User: How does an antibody grip a mostly helical site where aromatic rings and methionines lie among charged side chains? The target is a DUF1844 domain-containing protein from Rhizobiaceae.

Target sequence: MSEKPPLSDSEIYDALHNAWLMLASEAGATEFGNNTLKAARLSLFTLQMTLMMKMEGATDQMPSVPSPHSD

Starting Fv: VH: QVQLVQSGAEVRKPGASTKVSCKASGYSFTILALHWVRQAPGQGLEWMGIITPPTGKATYAQKLQGRVTMTRDTSTSTVYMELSSLRSEDTAVYYCAREEYDEEDGLALLLYWGQGTLVTVSS VL: QSVLTQPSSVSGTPGQRVTISCSGSSSKFGSIDINWYQQLPGTAPKLLIYGNNKRPSGVPDRFSGSKSGTSASLAISGLQSEDEADYYCAAWDHRLNAYVFGGGTKLTVL

Folding the sequences together gives this model.
Amino acid sequence: MSEKPPLSDSEIYDALHNAWLMLASEAGATEFGNNTLKAARLSLFTLQMTLMMKMEGATDQMPSVPSPHSD
Amino acid sequence: QVQLVQSGAEVRKPGASTKVSCKASGYSFTILALHWVRQAPGQGLEWMGIITPPTGKATYAQKLQGRVTMTRDTSTSTVYMELSSLRSEDTAVYYCAREEYDEEDGLALLLYWGQGTLVTVSS
Amino acid sequence: QSVLTQPSSVSGTPGQRVTISCSGSSSKFGSIDINWYQQLPGTAPKLLIYGNNKRPSGVPDRFSGSKSGTSASLAISGLQSEDEADYYCAAWDHRLNAYVFGGGTKLTVL
């Protein structure tokens, strides 16, 4: 049985990004499902950004998209 | 202000390679991912692949697998797309576009686009 | 065949409301949120609508989007000559591990 090494921070980032992409265009059948998907996507994004900031030592502002209500 | 600035137009012969760059600027560097999209003259948009600059991992459109390589240089905030074994049907404008997500719902979208790079393949 | 299908062209006159459709070939189309991109002649695509019906800052409210279980639609009210462009629906499709564009619709303002 081959031994799998522990994931690096870069590999964890890629796993989180892949997980986010799996949900990134998905809609739920119910209001509860949609709220769950929204929470999951936002959590996955936050974790990706936290890891990226640690890996780069960056103080960059997080990316954002203007909402329909913010003009 | 966020900008994606691409390298200039190129003319190549069939069988050669081309390497197009896309430099992010206008803020301290942070990129989720960058997509490459091309458009042959008079044709629609064709997705080529995605690269995650923090890790350098790339995924390519199945049609282009084996001919396309995407890389990045985090010190210059630049990603590269290299397409090899060029054919006349590879003549196109090549765009980079930055993956974004909306803060309200976390949905994926392509908000910032480079200006495009024309690559012409002719004998 | 394109995963996302659009008519090749639509036309309208100034002031009219026009719609551009986008349909998926998969039974899962109803669970996928659609983005719309506008491409003016000689320019890069510009995000017009995301998440089926949301507008980014700077996009006029005469552009709107909607989606039913079998079709997405981009609507342009108060049509203007500068709306003459190509329009693409698009989405990330995790089954294909790819960002997918529709074939594009050329809008002509008569």
């Amino acid at each position: 049985m081959s031994e799998k090494p522990p994931l690096s921070d870069s590999e964890i980032y890629d796993a989180l990004h892949n997980a986010w992409l799996m949900l990134a265009s998905e809609a739920g059948a119910t209001e509860f499902g949609n709220n769950t998907l929204k929470a999951a996507r936002l959590s996955l994004f936050t974790l990706q950004m936290t890891l990226m900031m640690k890996m780069e030592g960056a103080t960059d502002q997080m990316p954002s998209v203007p909402s329909p209500h913010s003009d | 202000q966020v900008q994606l600035v691409q390298s200039g137009a190129e003319v190549r012969k069939p069988g050669a390679s081309t390497k197009v760059s896309c430099k992010a600027s206008g803020y301290s560097f942070t990129i989720l991912a960058l997509h490459w999209v091309r458009q042959a003259p008079g044709q629609g948009l064709e997705w080529m692949g995605i690269i995650t600059p923090p890790t350098g991992k790339a995924t390519y459109a199945q049609k282009l697998q084996g001919r396309v390589t995407m890389t990045r240089d985090t010190s210059t905030s630049t990603v590269y797309m290299e397409l090899s074994s060029l054919r006349s049907e590879d003549t196109a404008v090549y765009y980079c576009a930055r993956e974004e997500y909306d803060e309200e719902d976390g949905l994926a979208l392509l908000l910032y686009w480079g200006q495009g790079t024309l690559v012409t393949v002719s004998s | 065949q394109s995963v996302l299908t659009q008519p090749s062209s639509v036309s309208g006159t100034p002031g009219q409301r026009v719609t551009i459709s986008c349909s998926g070939s998969s039974s899962k189309f109803g669970s996928i949120d659609i983005n719309w991109y506008q491409q003016l002649p000689g320019t890069a695509p510009k995000l017009l609508i995301y998440g089926n019906n949301k507008r980014p800052s700077g996009v006029p409210d005469r552009f709107s989007g909607s989606k039913s279980g079998t079709s997405a639609s981009l609507a342009i009210s108060g049509l203007q000559s500068e709306d003459e462009a190509d329009y693409y629906c698009a989405a990330w499709d995790h089954r294909l591990n790819a960002y997918v564009f529709g074939g594009g619709t050329k809008l002509t303002v008569l």

Reply: It has to cover the greasy surfaces while leaving polar groups either paired or in water. All structures and outcomes here are computed predictions, judged at the interface rather than measured. H: and L: mark the binder's heavy and light chains, numbered sequentially, and unprefixed residues belong to the target. Each trial is compared with the parent, the best design so far.

User: Is H:Leu32Ile + H:Leu109Lys deleterious to binding?

Reply: Yes, it is predicted to be severely deleterious. In the parent, H:Leu32 in CDR-H1 rests against Phe45, while H:Leu109 in CDR-H3 has no steady target contact. The variant has no reliable pose, so contacts cannot explain the loss.

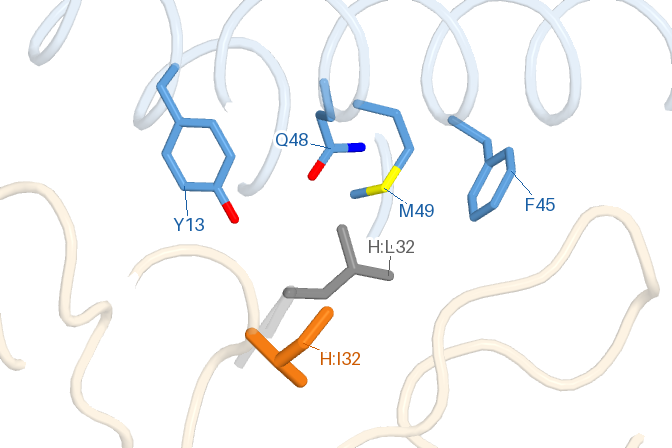
H:Leu32Ile near Phe45 and Gln48, with the old side chain gray, the new one orange and target residues blue. Dashes in these pictures mark polar contacts in a single prediction; the description keeps to bonds found in a majority of the models.

User: H:Leu107Ile + H:Ala108Met would impair recognition. True?

Reply: True, predicted recognition is impaired. In CDR-H3, H:Ile107 loses the leucine's contact with Arg41. H:Met108 keeps Trp20 but gives up both packing and a backbone hydrogen bond with Ala24, suggesting a less well seated loop.

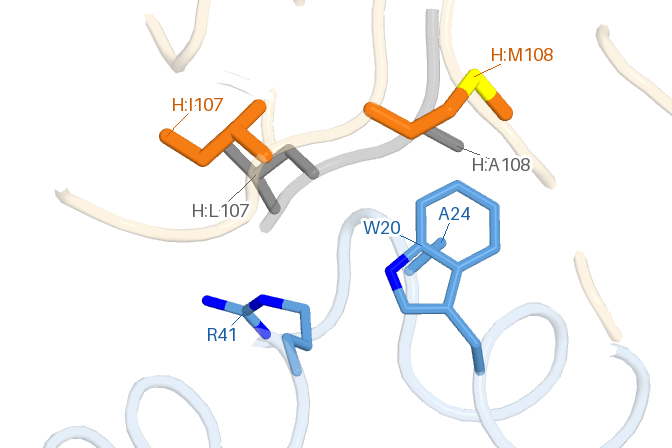
H:Leu107Ile + H:Ala108Met beside Trp20, Ala24 and Arg41.

User: Does H:Phe29Leu + H:Leu109Val give the target a stronger partner than the parent?

Reply: No, a far weaker one in the prediction, with no dependable pose. Neither original residue, in CDR-H1 and CDR-H3 respectively, touches the target steadily, so one or both may instead support loop shape.

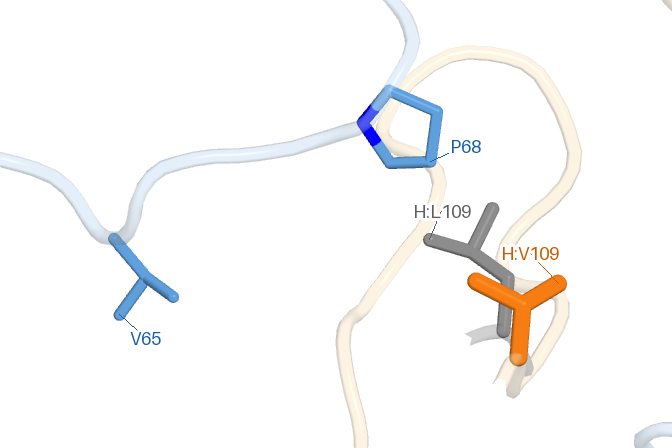
H:Leu109Val with Val65 and Pro68.

User: Is H:Glu104Leu + H:Leu111Glu + L:Ser31Ile + L:Tyr50Asp deleterious?

Reply: Yes, the predicted loss is large. In the parent, H:Glu104 and L:Ser31 make backbone hydrogen bonds to Lys38 and Ala27, while H:Leu111 and framework residue L:Tyr50 graze the region around Pro66. The variant cannot be placed reliably, and no single mutation can be blamed.

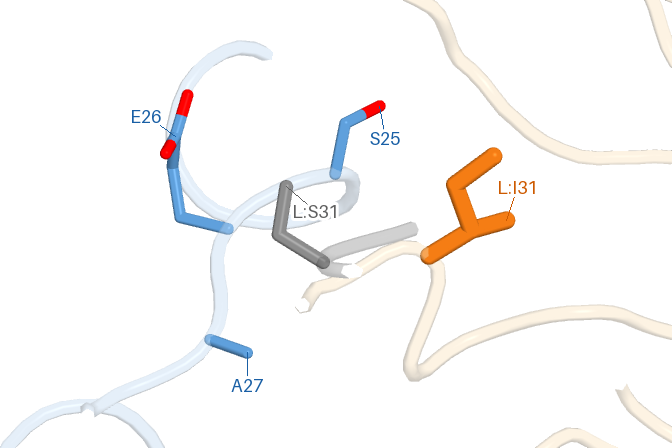
L:Ser31Ile beside Ser25, Glu26 and Ala27.

User: H:Thr52Ser + L:Arg55Asn would impair recognition. True?

Reply: Not true; predicted recognition stays about steady, and the parent is kept. Lacking threonine's methyl group, H:Ser52 in CDR-H2 leaves His17 and only brushes Tyr13 and Asp14. The CDR-L2 mutation removes faint contacts with Ser67 and Pro68.

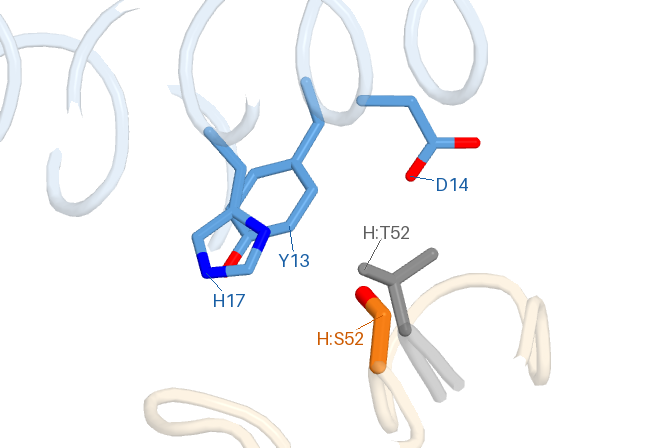
H:Thr52Ser near Tyr13, Asp14 and His17.

User: Does H:Lys57Ser + H:Tyr101Gln make a stronger partner?

Reply: Yes, it is predicted to be stronger and becomes the parent. H:Gln101 in CDR-H3 keeps the tyrosine's packing against Trp20 and Phe45 and adds a hydrogen bond to the Arg41 backbone. The pose shifts, and the H:Gly106 backbone also bonds to Arg41. These gains may outweigh the fading Asp14 contact at H:Ser57 in CDR-H2, though neither mutation is tested alone.

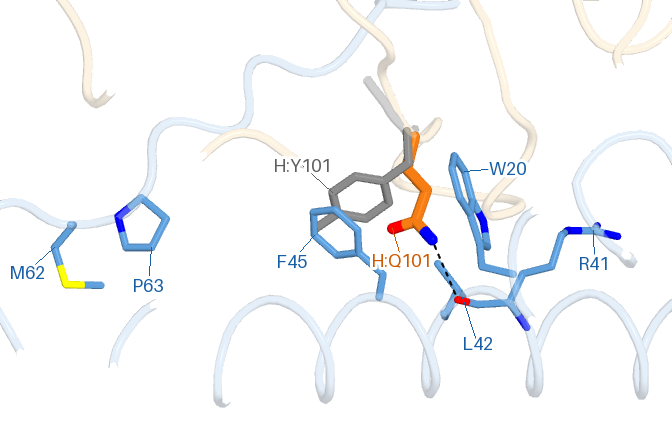
H:Tyr101Gln among Trp20, Arg41 and Phe45.

User: Is H:Leu32Ile + H:Thr52Leu deleterious?

Reply: Yes, predicted binding is far worse. H:Ile32 loses Phe45, perhaps because isoleucine branches closer to the backbone. H:Leu52 turns light contacts with Asp14 and His17 into packing, but its neighbors H:Pro54 and H:Thr55 lose Met52 and Tyr13. H:Gln101 trades its Arg41 bond for one to Gln48.

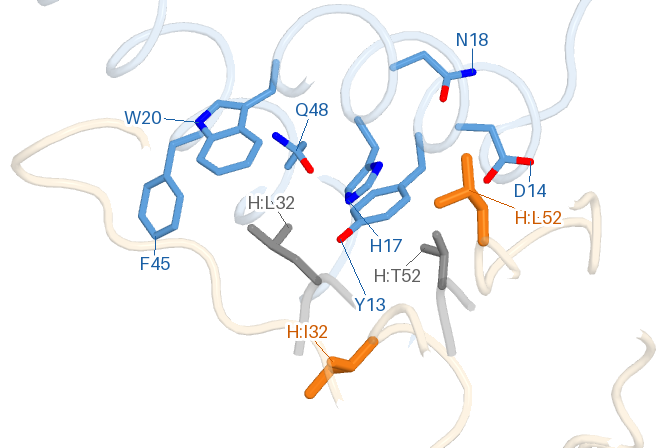
H:Leu32Ile + H:Thr52Leu with Asp14, His17 and Phe45.

User: H:Asp102Ile + H:Leu109Asp would impair recognition. True?

Reply: True, modelled recognition falls sharply. In the parent's CDR-H3, H:Asp102 skims Leu42 and Pro68, and H:Leu109 now rests on Pro68. Losing the leucine may unsettle the loop, but there is no trustworthy pose to confirm it.

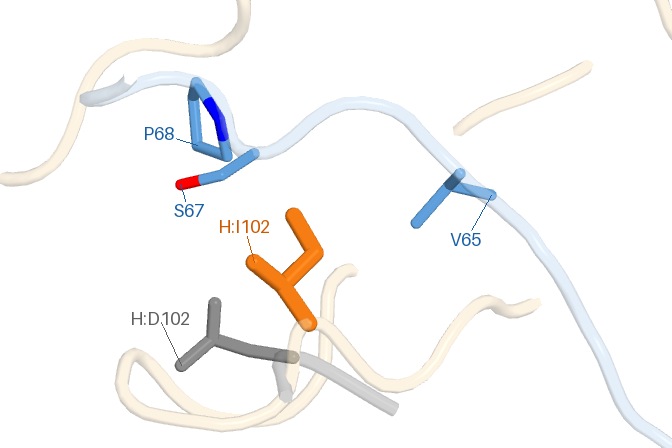
H:Asp102Ile near Val65, Ser67 and Pro68.

User: Does H:Leu107Met + L:Ser31Ala give a stronger partner?

Reply: No, it is predicted to be much weaker. The parent's H:Leu107 lies against Arg41, and L:Ser31 in CDR-L1 bonds to Glu26 and the Ala27 backbone. Alanine has no hydroxyl to offer Glu26, but without a reliable pose the cause remains open.

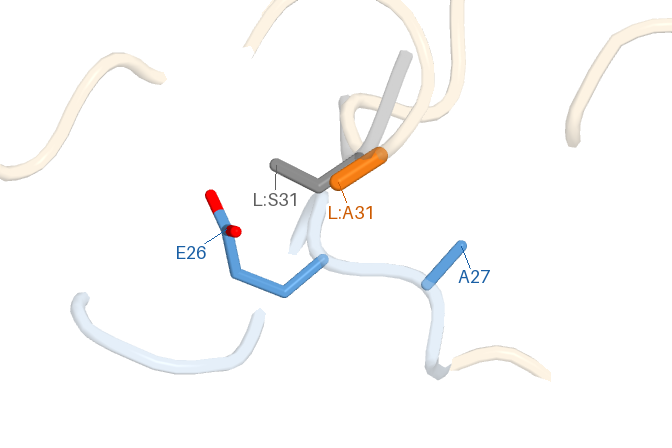
L:Ser31Ala, laid onto the parent's pose, beside Glu26 and Ala27.

User: Is H:Leu32Tyr + H:Gly106Leu deleterious?

Reply: Yes, strongly so in the prediction, and no convincing pose emerges. The parent's H:Leu32 meets Phe45, while the H:Gly106 backbone bonds to Trp20 and Arg41. Glycine permits close approaches and unusual turns that leucine may block, although the bulkier tyrosine could also be responsible.

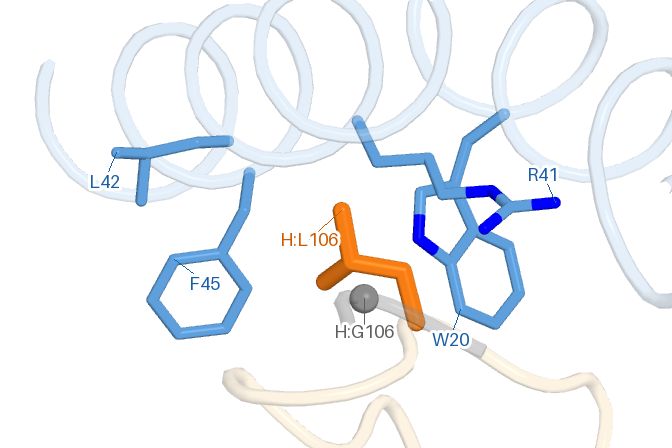
H:Gly106Leu among Trp20, Arg41, Leu42 and Phe45.

User: H:Ser28Asp + H:Leu32Val + H:Glu104Ile + L:Asp33Leu would impair recognition. True?

Reply: True, the predicted impairment is large. H:Asp28 in CDR-H1 puts a negative charge near Glu56, which serine only grazes, and probably repels it. H:Val32 loses Phe45, and H:Ile104 loses faint contacts with Lys38 and Leu42. L:Leu33 keeps the backbone bond to Ser25 but not the packing, and the pose shifts.

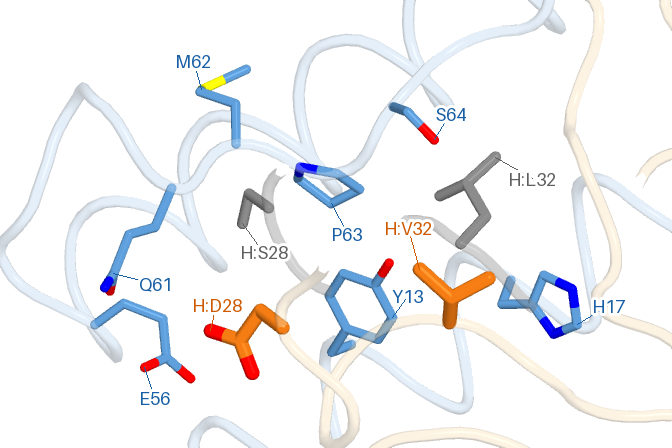
H:Ser28Asp + H:Leu32Val with Tyr13, His17 and Glu56.

User: Does H:Ser57Arg + L:Asp33Tyr make a stronger partner?

Reply: Yes, a stronger one by prediction, and both mutations carry forward. H:Arg57 turns a marginal contact with Asp14 into packing and a salt bridge. L:Tyr33 in CDR-L1 keeps the Ser25 backbone bond and moves its packing to Glu26 and Ala27. A neutral ring plausibly suits this acidic target loop, though the two mutations cannot be separated.

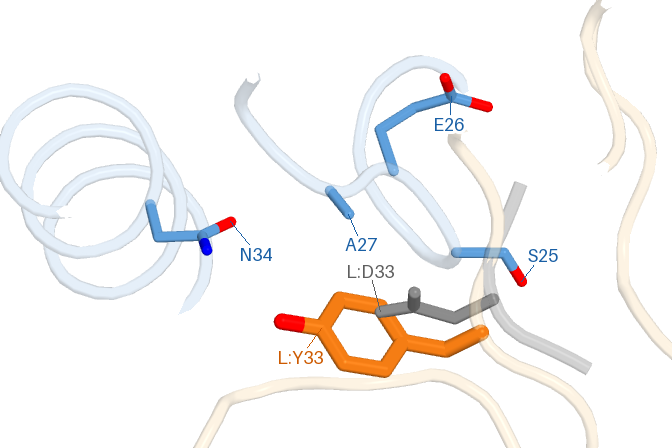
L:Asp33Tyr beside Ser25, Glu26, Ala27 and Asn34.

User: Is H:Ile50Gly + H:Asp102Ala + L:Tyr33Asp + L:His94Ser deleterious?

Reply: Yes, predicted binding is worse. L:Asp33 retreats from Glu26 and Ala27 to Ser25, and L:Ser94 in CDR-L3 stops packing against Glu26 while still bonding to it. H:Gly50 loses slight contacts with His17 and Leu21, and H:Ala102 stays peripheral. The salt bridge from H:Asp105 to Lys38 also goes, so several losses may add up.

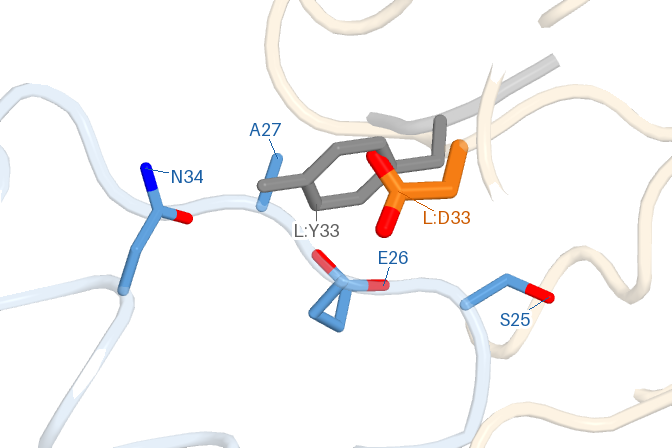
L:Tyr33Asp with Ser25, Glu26 and Ala27.

User: H:Ser28Ile + L:Tyr33Trp would impair recognition. True?

Reply: Not true; computed recognition is about level, so the parent stays. H:Ile28 meets Glu56 more fully than serine does. L:Trp33 keeps the tyrosine's contacts, adding Ser25 packing and a bond to the Glu26 backbone. Either ring seems acceptable, but the extra contacts bring no clear gain.

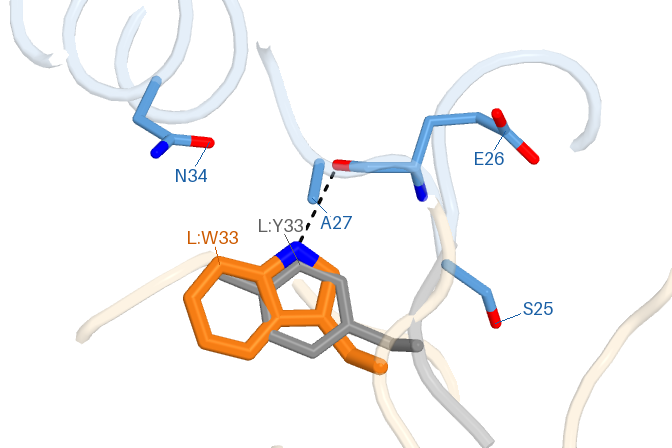
L:Tyr33Trp beside Ser25, Glu26 and Ala27.

User: Does H:Ile31Arg + H:Pro54Leu + H:Ala108Leu + L:Gly30Arg give a stronger partner?

Reply: Yes, it is modelled as stronger and becomes the parent. Where isoleucine just reaches Met52, H:Arg31 in CDR-H1 lies against Met49 and Met52. H:Leu54 in CDR-H2 keeps Tyr13 and adds Met52 and Met55. H:Leu108 preserves alanine's contacts, including the Ala24 backbone bond, and L:Arg30, like the glycine, has no steady contact. Covering the methionines is a plausible benefit, but no mutation is isolated.

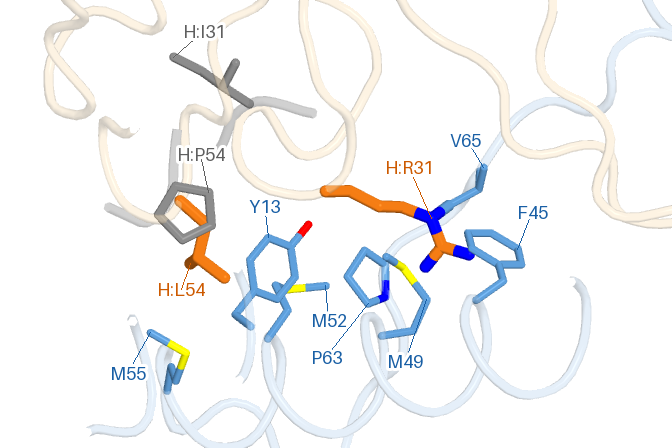
H:Ile31Arg + H:Pro54Leu near Tyr13, Met49, Met52 and Met55, with the old binder laid onto the new pose.

User: Is H:Leu34Met + L:His94Ser deleterious?

Reply: No, it is predicted to be roughly neutral, and the parent stays. Neither H:Leu34 nor H:Met34 in CDR-H1 steadily touches the target. L:Ser94 keeps histidine's Met22 contact and adds a hydrogen bond to Glu26, which may merely replace one to water.

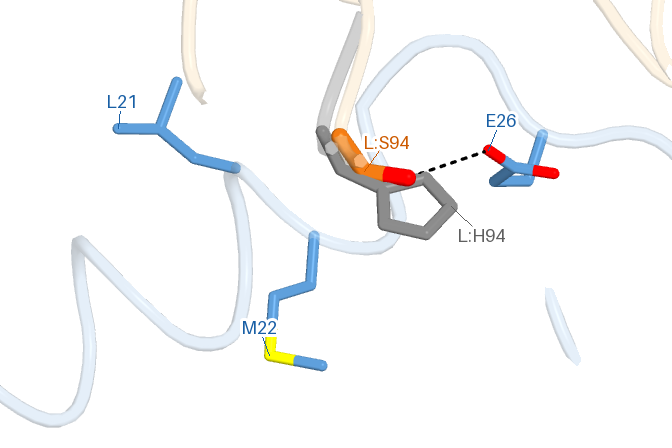
L:His94Ser near Leu21, Met22 and Glu26.

User: L:His94Ser + L:Arg95Ser would impair recognition. True?

Reply: Not true; predicted recognition holds about steady, and neither mutation is kept. L:Ser94 again retains Met22 and bonds to Glu26. Its CDR-L3 neighbor has no steady contact as arginine or serine, so that charge appears dispensable.

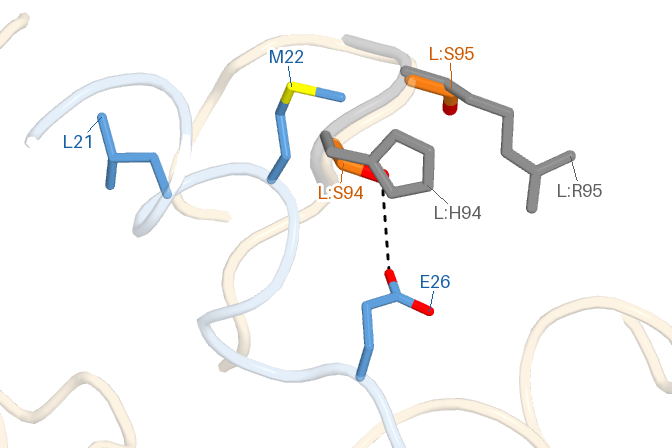
L:His94Ser + L:Arg95Ser with Leu21, Met22 and Glu26.

User: Which design is best overall?

Reply: The one carrying H:Ile31Arg + H:Pro54Leu + H:Lys57Arg + H:Tyr101Gln + H:Ala108Leu + L:Gly30Arg + L:Asp33Tyr. It is predicted to bind far better than the start, with a confidently modelled interface.

Final sequence: VH: QVQLVQSGAEVRKPGASTKVSCKASGYSFTRLALHWVRQAPGQGLEWMGIITPLTGRATYAQKLQGRVTMTRDTSTSTVYMELSSLRSEDTAVYYCAREEQDEEDGLLLLLYWGQGTLVTVSS VL: QSVLTQPSSVSGTPGQRVTISCSGSSSKFRSIYINWYQQLPGTAPKLLIYGNNKRPSGVPDRFSGSKSGTSASLAISGLQSEDEADYYCAAWDHRLNAYVFGGGTKLTVL

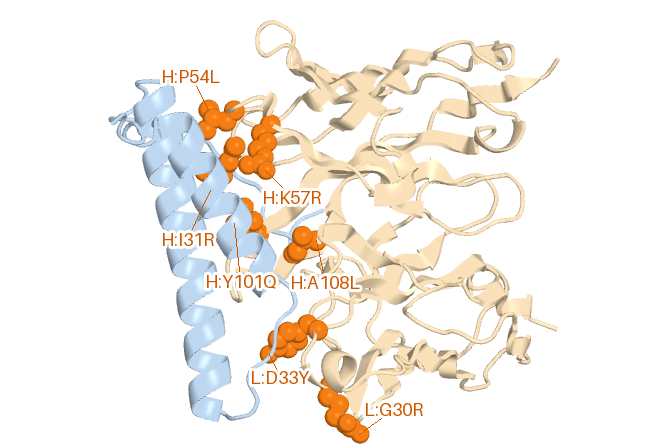
The whole final complex, with the target pale blue, the binder pale orange and side chains that differ from the start as orange spheres.

User: What does this target want from a binder?

Reply: The predictions favor a closely seated CDR-H3. H:Glu99 bonds to His17, H:Asp105 pairs with Lys38, and H:Gln101 combines packing against Trp20 and Phe45 with a hydrogen bond, now to Gln48. H:Gly106 offers its backbone to Trp20, while H:Leu107 and H:Leu108 supply nonpolar contact with Arg41, Trp20 and Ala24.

Around that core, they favor side chains with ample hydrocarbon over the methionines, as in H:Arg31 and H:Leu54, and hydroxyl or positive groups near Asp14, as in H:Thr55 and H:Arg57. Aromatic rings suit the light chain, with L:Tyr33 along Ser25 to Ala27 and L:Trp92 against Leu21.

They disfavor an acid beside Glu56 and replacement of H:Leu32, H:Gly106, H:Leu107, H:Leu109 or L:Ser31, even though H:Leu32 and H:Leu109 are not among the final design's steady contacts. Because the mutations come in combinations, each of these preferences is an inference.